# Reading a nanobody interface with a mycobacterial cellulose/chitin binding protein

Target, the cellulose/chitin binding protein BQ2027_MB2009 of Mycobacterium bovis (possibly a single domain): ATARATLSVTSTWQTGFIARFTITNSSTAPLTDWKLEFDLPAGESVLHTWNSTVARSGTHYVLSPANWNRIIAPGGSATGGLRGGLTGSYSPPSSCLLNGQYPCT

Starting nanobody: EVQLVESGGGVVQPGRSLRLSCAASGFTLSDSFMHWVRQAPGKGLEWIGNIHPKGETDYNPSLKSLVTISRDDSTNTLYLQMNSLRAEDTAIYYCARDGDGEGGDADTADEYEYWGKGTLVTVSS

This is the structural model for those sequences.
Amino acid sequence: ATARATLSVTSTWQTGFIARFTITNSSTAPLTDWKLEFDLPAGESVLHTWNSTVARSGTHYVLSPANWNRIIAPGGSATGGLRGGLTGSYSPPSSCLLNGQYPCT
Amino acid sequence: EVQLVESGGGVVQPGRSLRLSCAASGFTLSDSFMHWVRQAPGKGLEWIGNIHPKGETDYNPSLKSLVTISRDDSTNTLYLQMNSLRAEDTAIYYCARDGDGEGGDADTADEYEYWGKGTLVTVSS
Repeated sequence: ATARATLSVTSTWQTGFIARFTITNSSTAPLTDWKLEFDLPAGESVLHTWNSTVARSGTHYVLSPANWNRIIAPGGSATGGLRGGLTGSYSPPSSCLLNGQYPCT
Repeated sequence: EVQLVESGGGVVQPGRSLRLSCAASGFTLSDSFMHWVRQAPGKGLEWIGNIHPKGETDYNPSLKSLVTISRDDSTNTLYLQMNSLRAEDTAIYYCARDGDGEGGDADTADEYEYWGKGTLVTVSS
């Protein structure tokens, strides 16, 4: 039993997009201090996140928990989202990993 | 000049409801991502939720069942409806406009371009 994450774009417009994430703890132990990381192509950026904090290194982004969702109980989940900036055509995030280990689904 | 003016705070008994208002001038609310945040005495900022230009909302899940964010575009006013208030909801409540800078998280003051001066809500018997 493991944890898994989804990261999905729910809307786009000419200058931006919204993506939402769900992190699910399918294990029997609490999942603490999770990390969700991904790359964005040139022309895309993260402007704001909610229910997470964000760090950037070049085109690589790491989302970390907010204070209220650092611990995900067994069988539970955490959800949140981001507002992205966009110039040009939208392409989805790549190289999405939960905890440096589990590819996003 | 961009201005945000919160109102509607005050003293309220536990279990009651309260609606806060945020009057905006100098820009159109429906062109911006708008947020409600709060700060309890001696604590850091806590993000409550946002409303997107098209009217979608996202919330802090620990508050989601207690709050509703809405907007009246004809009066350029943002609202926060709060229900079943508890003593821990005592805080200064702010509305804020999302900026276009990179790398913001919702509970950090640096990530909002404009702030109101806040309205105090005190929940006590």

The site was a surface of strands and adjoining loops. Target residues Trp13, Ile18, Trp50 and Trp68 offered hydrophobic contacts, Arg20, Arg56 and Arg83 offered positive charge, and the strand from Ser45 to Trp50 exposed backbone groups along with the His48 ring. The binder's third complementarity-determining loop (CDR3) ran along that strand, while CDR1, CDR2 and nearby framework residues covered the hydrophobic side chains.

All structures and binding effects described here came from computer modelling, and none was measured. Residues are numbered sequentially along each chain, without an antibody scheme. Each step made one or two replacements in the template, meaning the best design up to that point.

## Step 1: D100E/E111G

In CDR3, Asp100 formed a salt bridge with target Arg83, and Glu111 rested against target His48. With both replaced, the modelled interface improved, and this variant became the template. Glu100 kept the salt bridge, while the Gly111 backbone hydrogen-bonded to His48. Removing a side chain may have let the loop approach the ring, although the two contributions were not separated.

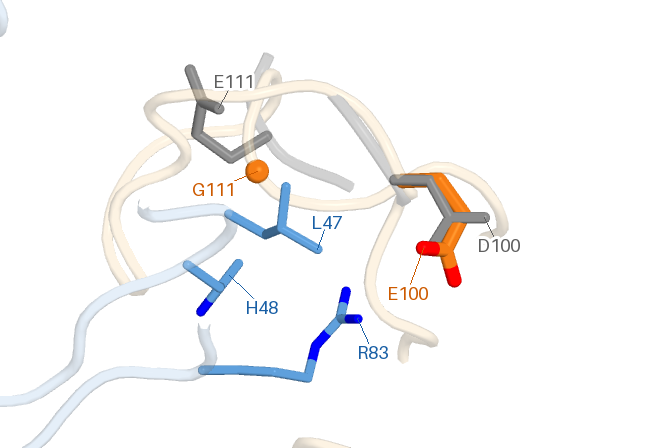
D100E/E111G beside target Leu47, His48 and Arg83, with old side chains in gray, new ones in orange and target residues in blue. Throughout, dashed lines are the polar contacts of just the one model drawn; only those that persist from model to model count as bonds in the text.

## Step 2: E100P

Proline replaced binder Glu100, the partner of target Arg83. Predicted binding stayed about level, and the template was kept. Pro100 only grazed target Leu47, and both the salt bridge and the backbone hydrogen bond from binder Gly99 to Arg83 disappeared. The charge at position 100 therefore seemed dispensable.

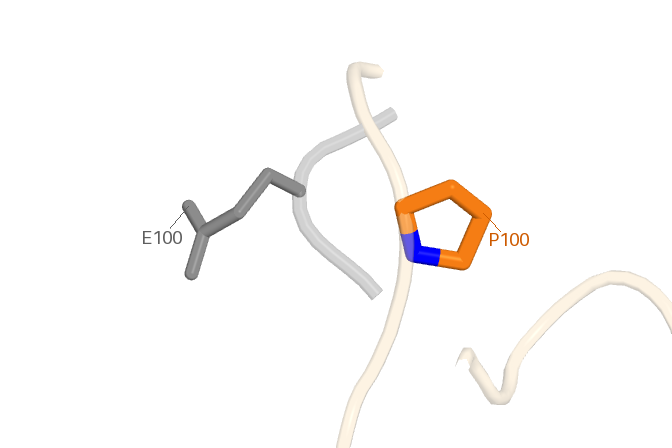
E100P, with the old binder overlaid on the new pose and no target residue near enough to draw.

## Step 3: G103S/G111D

Both binder glycines made backbone hydrogen bonds, Gly103 to the backbone of target Val46 and Gly111 to target His48. Replacing them was predicted to weaken binding, so both stayed. Ser103 bonded to the backbones of target Val46 and Leu47, and Asp111 lay against His48. However, binder Gly104 lost its backbone pairing with target Leu47 and Thr49. Added side chains may have shifted the loop along the strand, but the serine's own effect remained unknown.

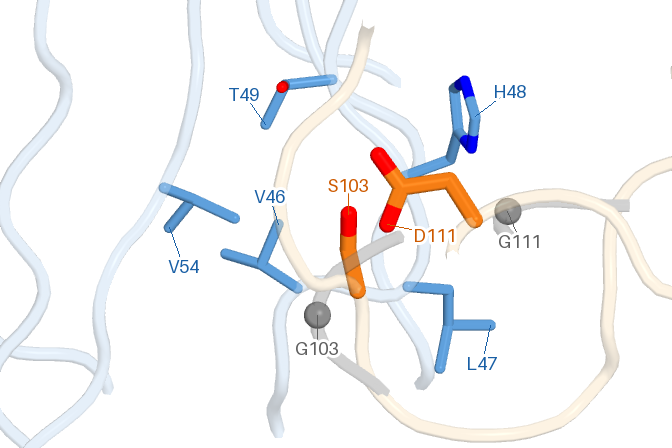
G103S/G111D with target Val46, Leu47, His48, Thr49 and Val54.

## Step 4: H52E

His52 in CDR2 sat against target Ile18 and Trp50. With glutamate there, the modelled interface deteriorated sharply, and histidine was retained. Glu52 still touched Ile18 and gained a salt bridge with target Arg20, but left Trp50. Binder Phe33 also lost contact with target Trp13. A new charge pair apparently could not compensate for removing a ring from this hydrophobic patch.

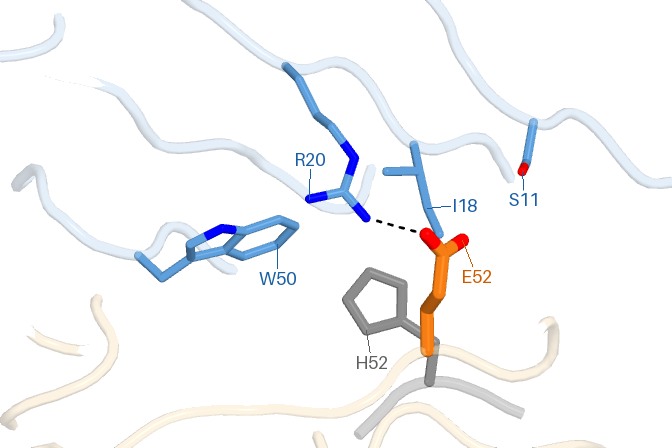
H52E among target Ser11, Ile18, Arg20 and Trp50.

## Step 5: F33E

Phe33 in CDR1 contacted target Trp13, Ile18 and Arg83. Glutamate was expected to hurt binding badly and was not carried forward. Of those three neighbours, Glu33 touched only Arg83, without forming a salt bridge. The position probably needed a broad nonpolar face, despite the positive charge nearby.

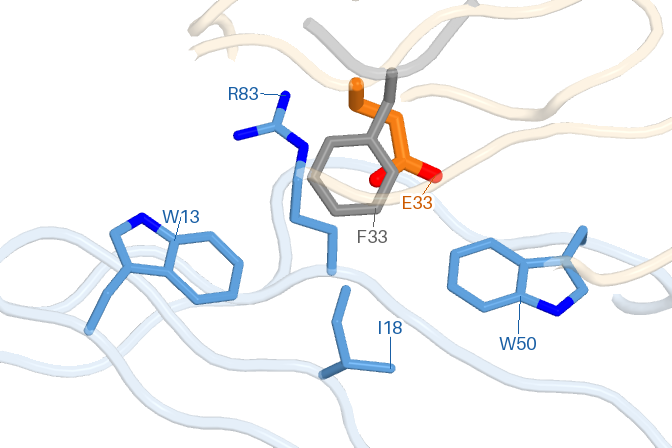
F33E with target Trp13, Ile18, Trp50 and Arg83.

## Step 6: D98Y

Near the start of CDR3, Asp98 touched target His48 and formed a salt bridge with target Arg83. Tyrosine was predicted to weaken binding greatly, leaving the template unchanged. The variant could not be placed reliably, so its contacts were uninformative. Lost charge and added bulk were both plausible causes.

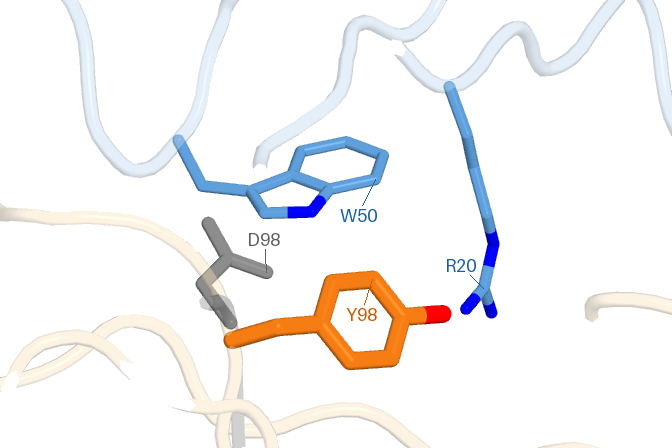
D98Y with target Arg20 and Trp50, the old binder superposed on the new pose.

## Step 7: F33E/D105T

This step again replaced binder Phe33, the neighbour of target Trp13, Ile18 and Arg83. It also replaced Asp105 in CDR3, which touched target Thr53 and hydrogen-bonded to target Thr49 and the Val54 backbone. The modelled interface deteriorated severely, and the pair was dropped. No dependable pose emerged. Since F33E alone had caused a large decline, little could be inferred about threonine.

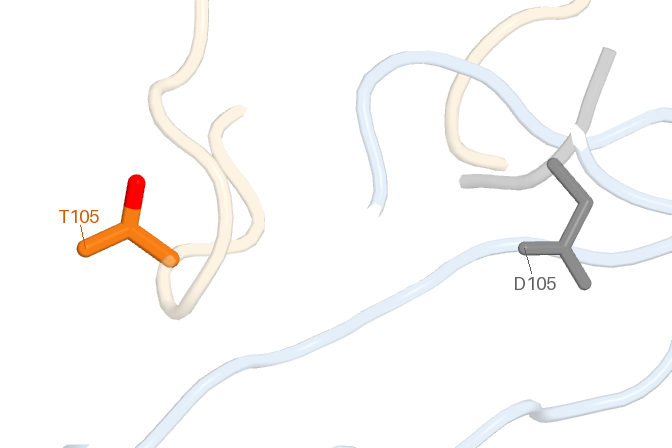
D105T, with the old binder overlaid on the new pose and no target residue within drawing range.

## Step 8: E102L

Glu102 in CDR3 lay against target Ser45 and paired with target Arg56. Leucine made little predicted difference, so glutamate remained. Leu102 merely brushed target Ser45, Val46, Leu47 and Arg56. The salt bridge may have been worth little, as often happens when water competes for surface charges.

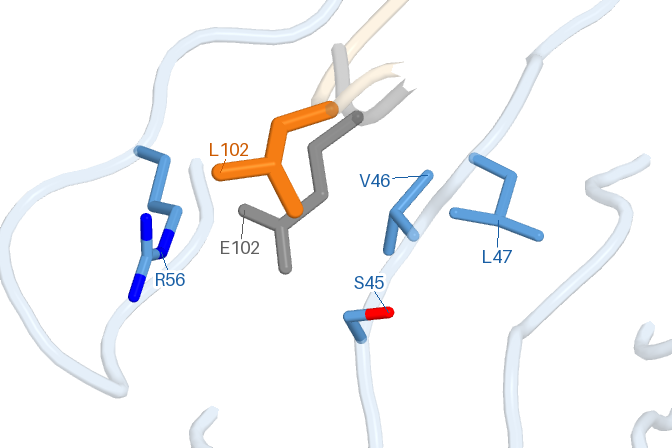
E102L near target Ser45, Val46, Leu47 and Arg56.

## Step 9: G99I/E102F

Binder Gly99 bonded through its backbone to target Arg83, while binder Glu102 met target Ser45 and Arg56. Two large hydrophobic replacements left predicted binding essentially unchanged, and neither was adopted. Ile99 preserved the backbone bond, and Phe102 settled against target Leu47, Val54 and Arg56. The extra packing may have been offset by losses, including the salt bridges from binder positions 100 and 102, or these contacts may all have mattered little.

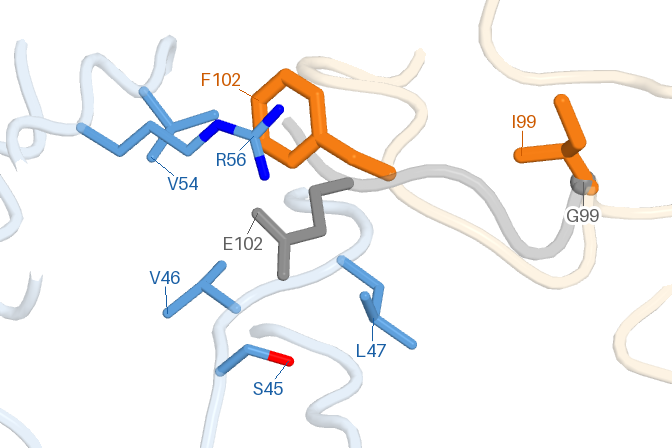
G99I/E102F with target Ser45, Val46, Leu47, Val54 and Arg56.

## Step 10: A106S

Ala106 in CDR3 paired with the backbone of target Thr49 and touched target Trp50. Serine was expected neither to help nor to hurt, and the template stood. Ser106 kept both contacts and added hydrogen bonds to target His48 and the Thr49 backbone, while binder Asp105 lost its bond to target Val54. A second small residue seemed to fit, though its extra bonds brought no net benefit.

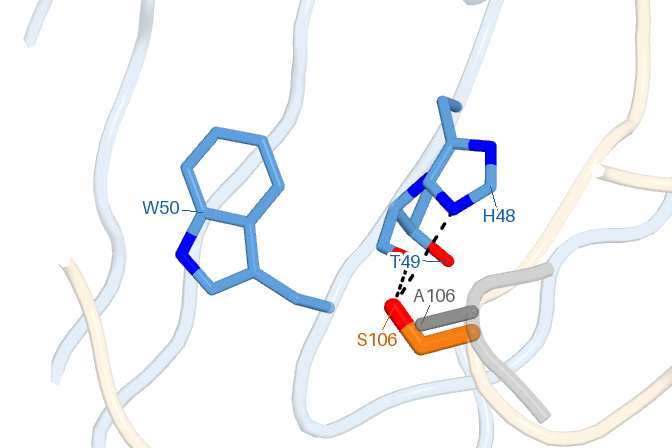
A106S beside target His48, Thr49 and Trp50.

## Step 11: A106M

The same binder alanine, next to target Thr49 and Trp50, became methionine. The modelled interface deteriorated, so alanine was kept. Met106 reached target Trp50, Asn51, Ser52 and Trp68 but lost the backbone bond to Thr49. Binder Gly103 also lost its pairing with target Val46. Accommodating the longer side chain probably pulled the loop away from the strand.

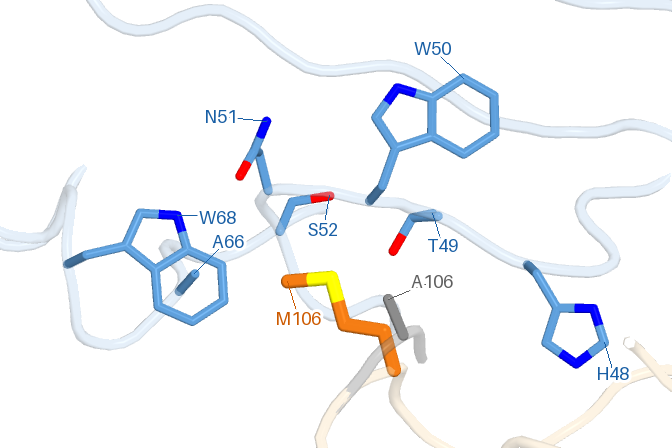
A106M among target His48, Thr49, Trp50, Asn51, Ser52, Ala66 and Trp68.

## Step 12: N50I/D105H

Asn50 in CDR2 made only glancing contact with target Trp50, and binder Asp105 engaged target Thr49, Thr53 and Val54. Together, the replacements were predicted to weaken binding substantially and were set aside. Ile50 packed against Trp50, while His105 kept the Thr53 contact and the Val54 backbone bond but lost the bond to Thr49. Either that loss or crowding by isoleucine could have been responsible.

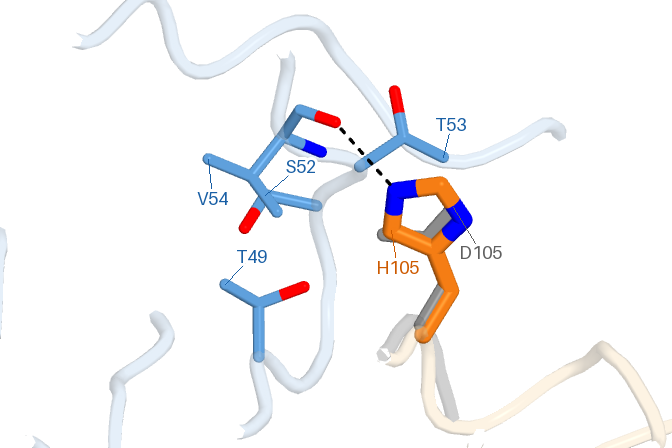
D105H with target Thr49, Ser52, Thr53 and Val54.

## Step 13: G111D

Binder Gly111, whose backbone bonded to target His48, was now replaced alone. Aspartate was expected to hurt binding, and glycine stayed. Asp111 scarcely reached His48, and the backbone bond vanished, although other CDR3 residues gained bonds to that histidine. This suggested that glycine's small size or flexibility suited the position, and that G111D could have accounted for the decline in step 3.

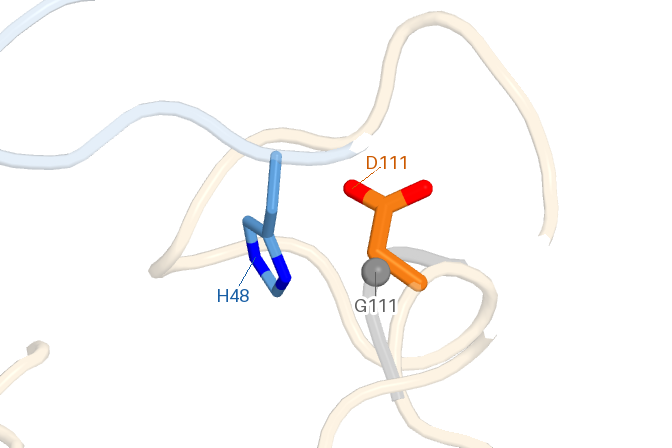
G111D next to target His48.

## Step 14: Y112T

Tyr112 in CDR3 leaned on target His48. Threonine was predicted to weaken binding drastically and was not retained. The resulting pose was too uncertain to interpret. A short, branched side chain may have failed to replace the ring's packing against His48 or its support of the loop.

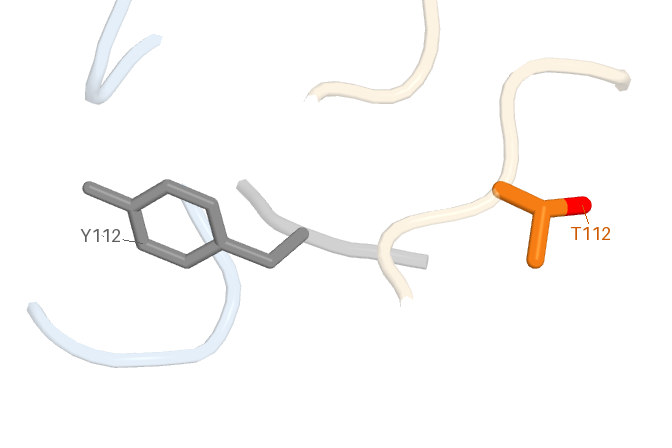
Y112T, with the old binder superposed on the new pose and no target residue close enough to show.

## Step 15: Y59D

Tyr59 in CDR2 hydrogen-bonded to target Asn51 through its backbone. With aspartate, the modelled interface was about as good as before, and the template was unchanged. Asp59 made the same bond, which probably explained the tolerance, since very different side chains can support one backbone contact.

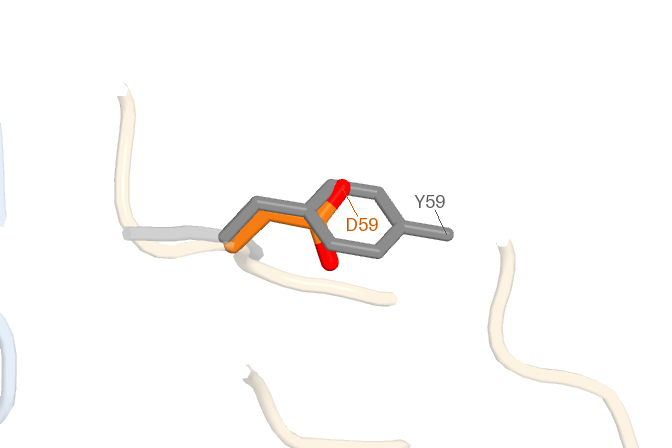
Y59D, with no target residue near enough to draw.

## Step 16: E102T

Threonine replaced binder Glu102, the neighbour of target Ser45 and Arg56. Predicted binding held steady, and the replacement was not adopted. Thr102 only skimmed target Val46 and Leu47, reinforcing the view that this position was permissive. Binder Gly104 also lost its backbone pairing with target Leu47 and Thr49, so that loss alone was unlikely to explain step 3.

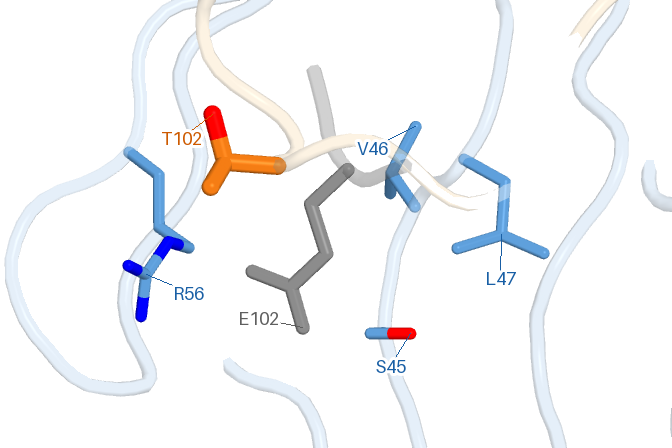
E102T near target Ser45, Val46, Leu47 and Arg56.

## Step 17: D105S

Binder Asp105 touched target Thr53 and hydrogen-bonded to target Thr49 and the Val54 backbone. Serine was predicted to strengthen binding and entered the template. Ser105 made the same contacts, so these did not explain the gain. One possibility was that a small neutral hydroxyl cost less to withdraw from water than a carboxylate did.

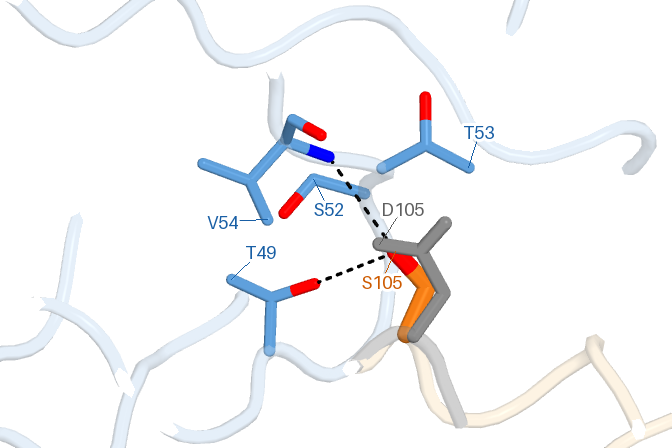
D105S with target Thr49, Ser52, Thr53 and Val54.

## Step 18: F33Y/Y112F

This step added a hydroxyl to binder Phe33, which contacted target Trp13, Ile18 and Arg83, and removed one from binder Tyr112, beside target His48. The modelled interface deteriorated greatly, and both original rings were kept. The binder adopted a different pose, with Tyr33 touching only Trp13 and Phe112 touching His48 and Arg83. Preserving aromatic character was apparently insufficient, though neither replacement could be blamed individually.

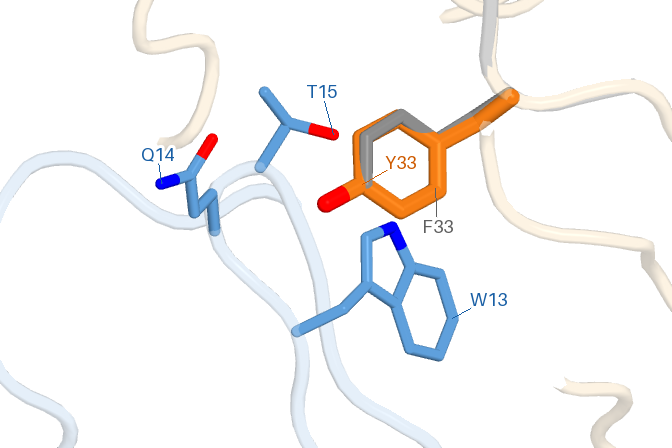
F33Y with target Trp13, Gln14 and Thr15, the old binder overlaid on the new pose.

## Step 19: D98E

Binder Asp98, which touched target His48 and paired with target Arg83, was lengthened by one methylene group. The replacement was expected to help slightly and was carried forward. Glu98 kept both contacts and added a hydrogen bond to His48. Elsewhere, binder Gly103 gained a backbone bond with target Leu47, and binder Ser105 lost its bond to target Val54. The longer reach may have let the acid serve both partners a little better.

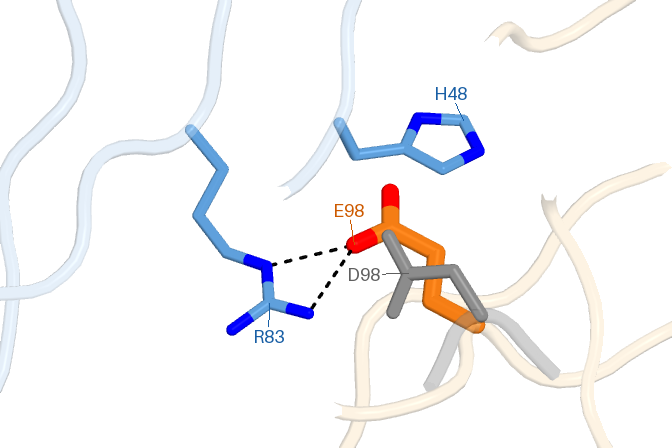
D98E with target His48 and Arg83.

## The final design: D98E/D100E/D105S/E111G

The best design overall: EVQLVESGGGVVQPGRSLRLSCAASGFTLSDSFMHWVRQAPGKGLEWIGNIHPKGETDYNPSLKSLVTISRDDSTNTLYLQMNSLRAEDTAIYYCAREGEGEGGSADTADGYEYWGKGTLVTVSS

Its four replacements all lay in CDR3. It was predicted to bind far better than the starting nanobody, with moderate confidence in the modelled interface.

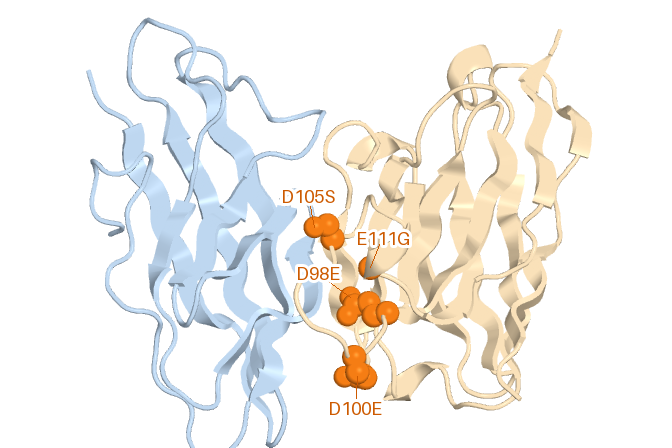
The whole final complex, with the target in pale blue, the binder in pale orange and side chains that differ from the start as orange spheres.

## What this target wants from a binder

The predictions favored rings over the target's Trp13, Ile18 and Trp50 patch, specifically binder Phe33 and His52. Glutamate at either position was costly, despite nearby arginines. Around target His48 and Arg83, they favored an acid at binder position 98, with glutamate slightly ahead, together with Gly111 and Tyr112. That tyrosine's role may have been indirect, since it was not among the final design's contacts.

Along the target strand, the preferred models used binder Gly103 and Gly104 for backbone pairing, serine at 105, and a small residue at 106, where alanine and serine were comparable. Binder positions 59, 100 and 102 tolerated the replacements tried, as did 99 within a pair. The contacts of binder Glu56 and Asp58 with target Arg20, and of framework Trp47 and Pro61 with target tryptophans, went untested.

The predictions argued against tyrosine at binder position 98, methionine at 106, aspartate at 111 and threonine at 112, as well as the pairs N50I/D105H and F33Y/Y112F. Overall, they favored preserving the existing rings and keeping the strand-facing residues small over simply adding contacts.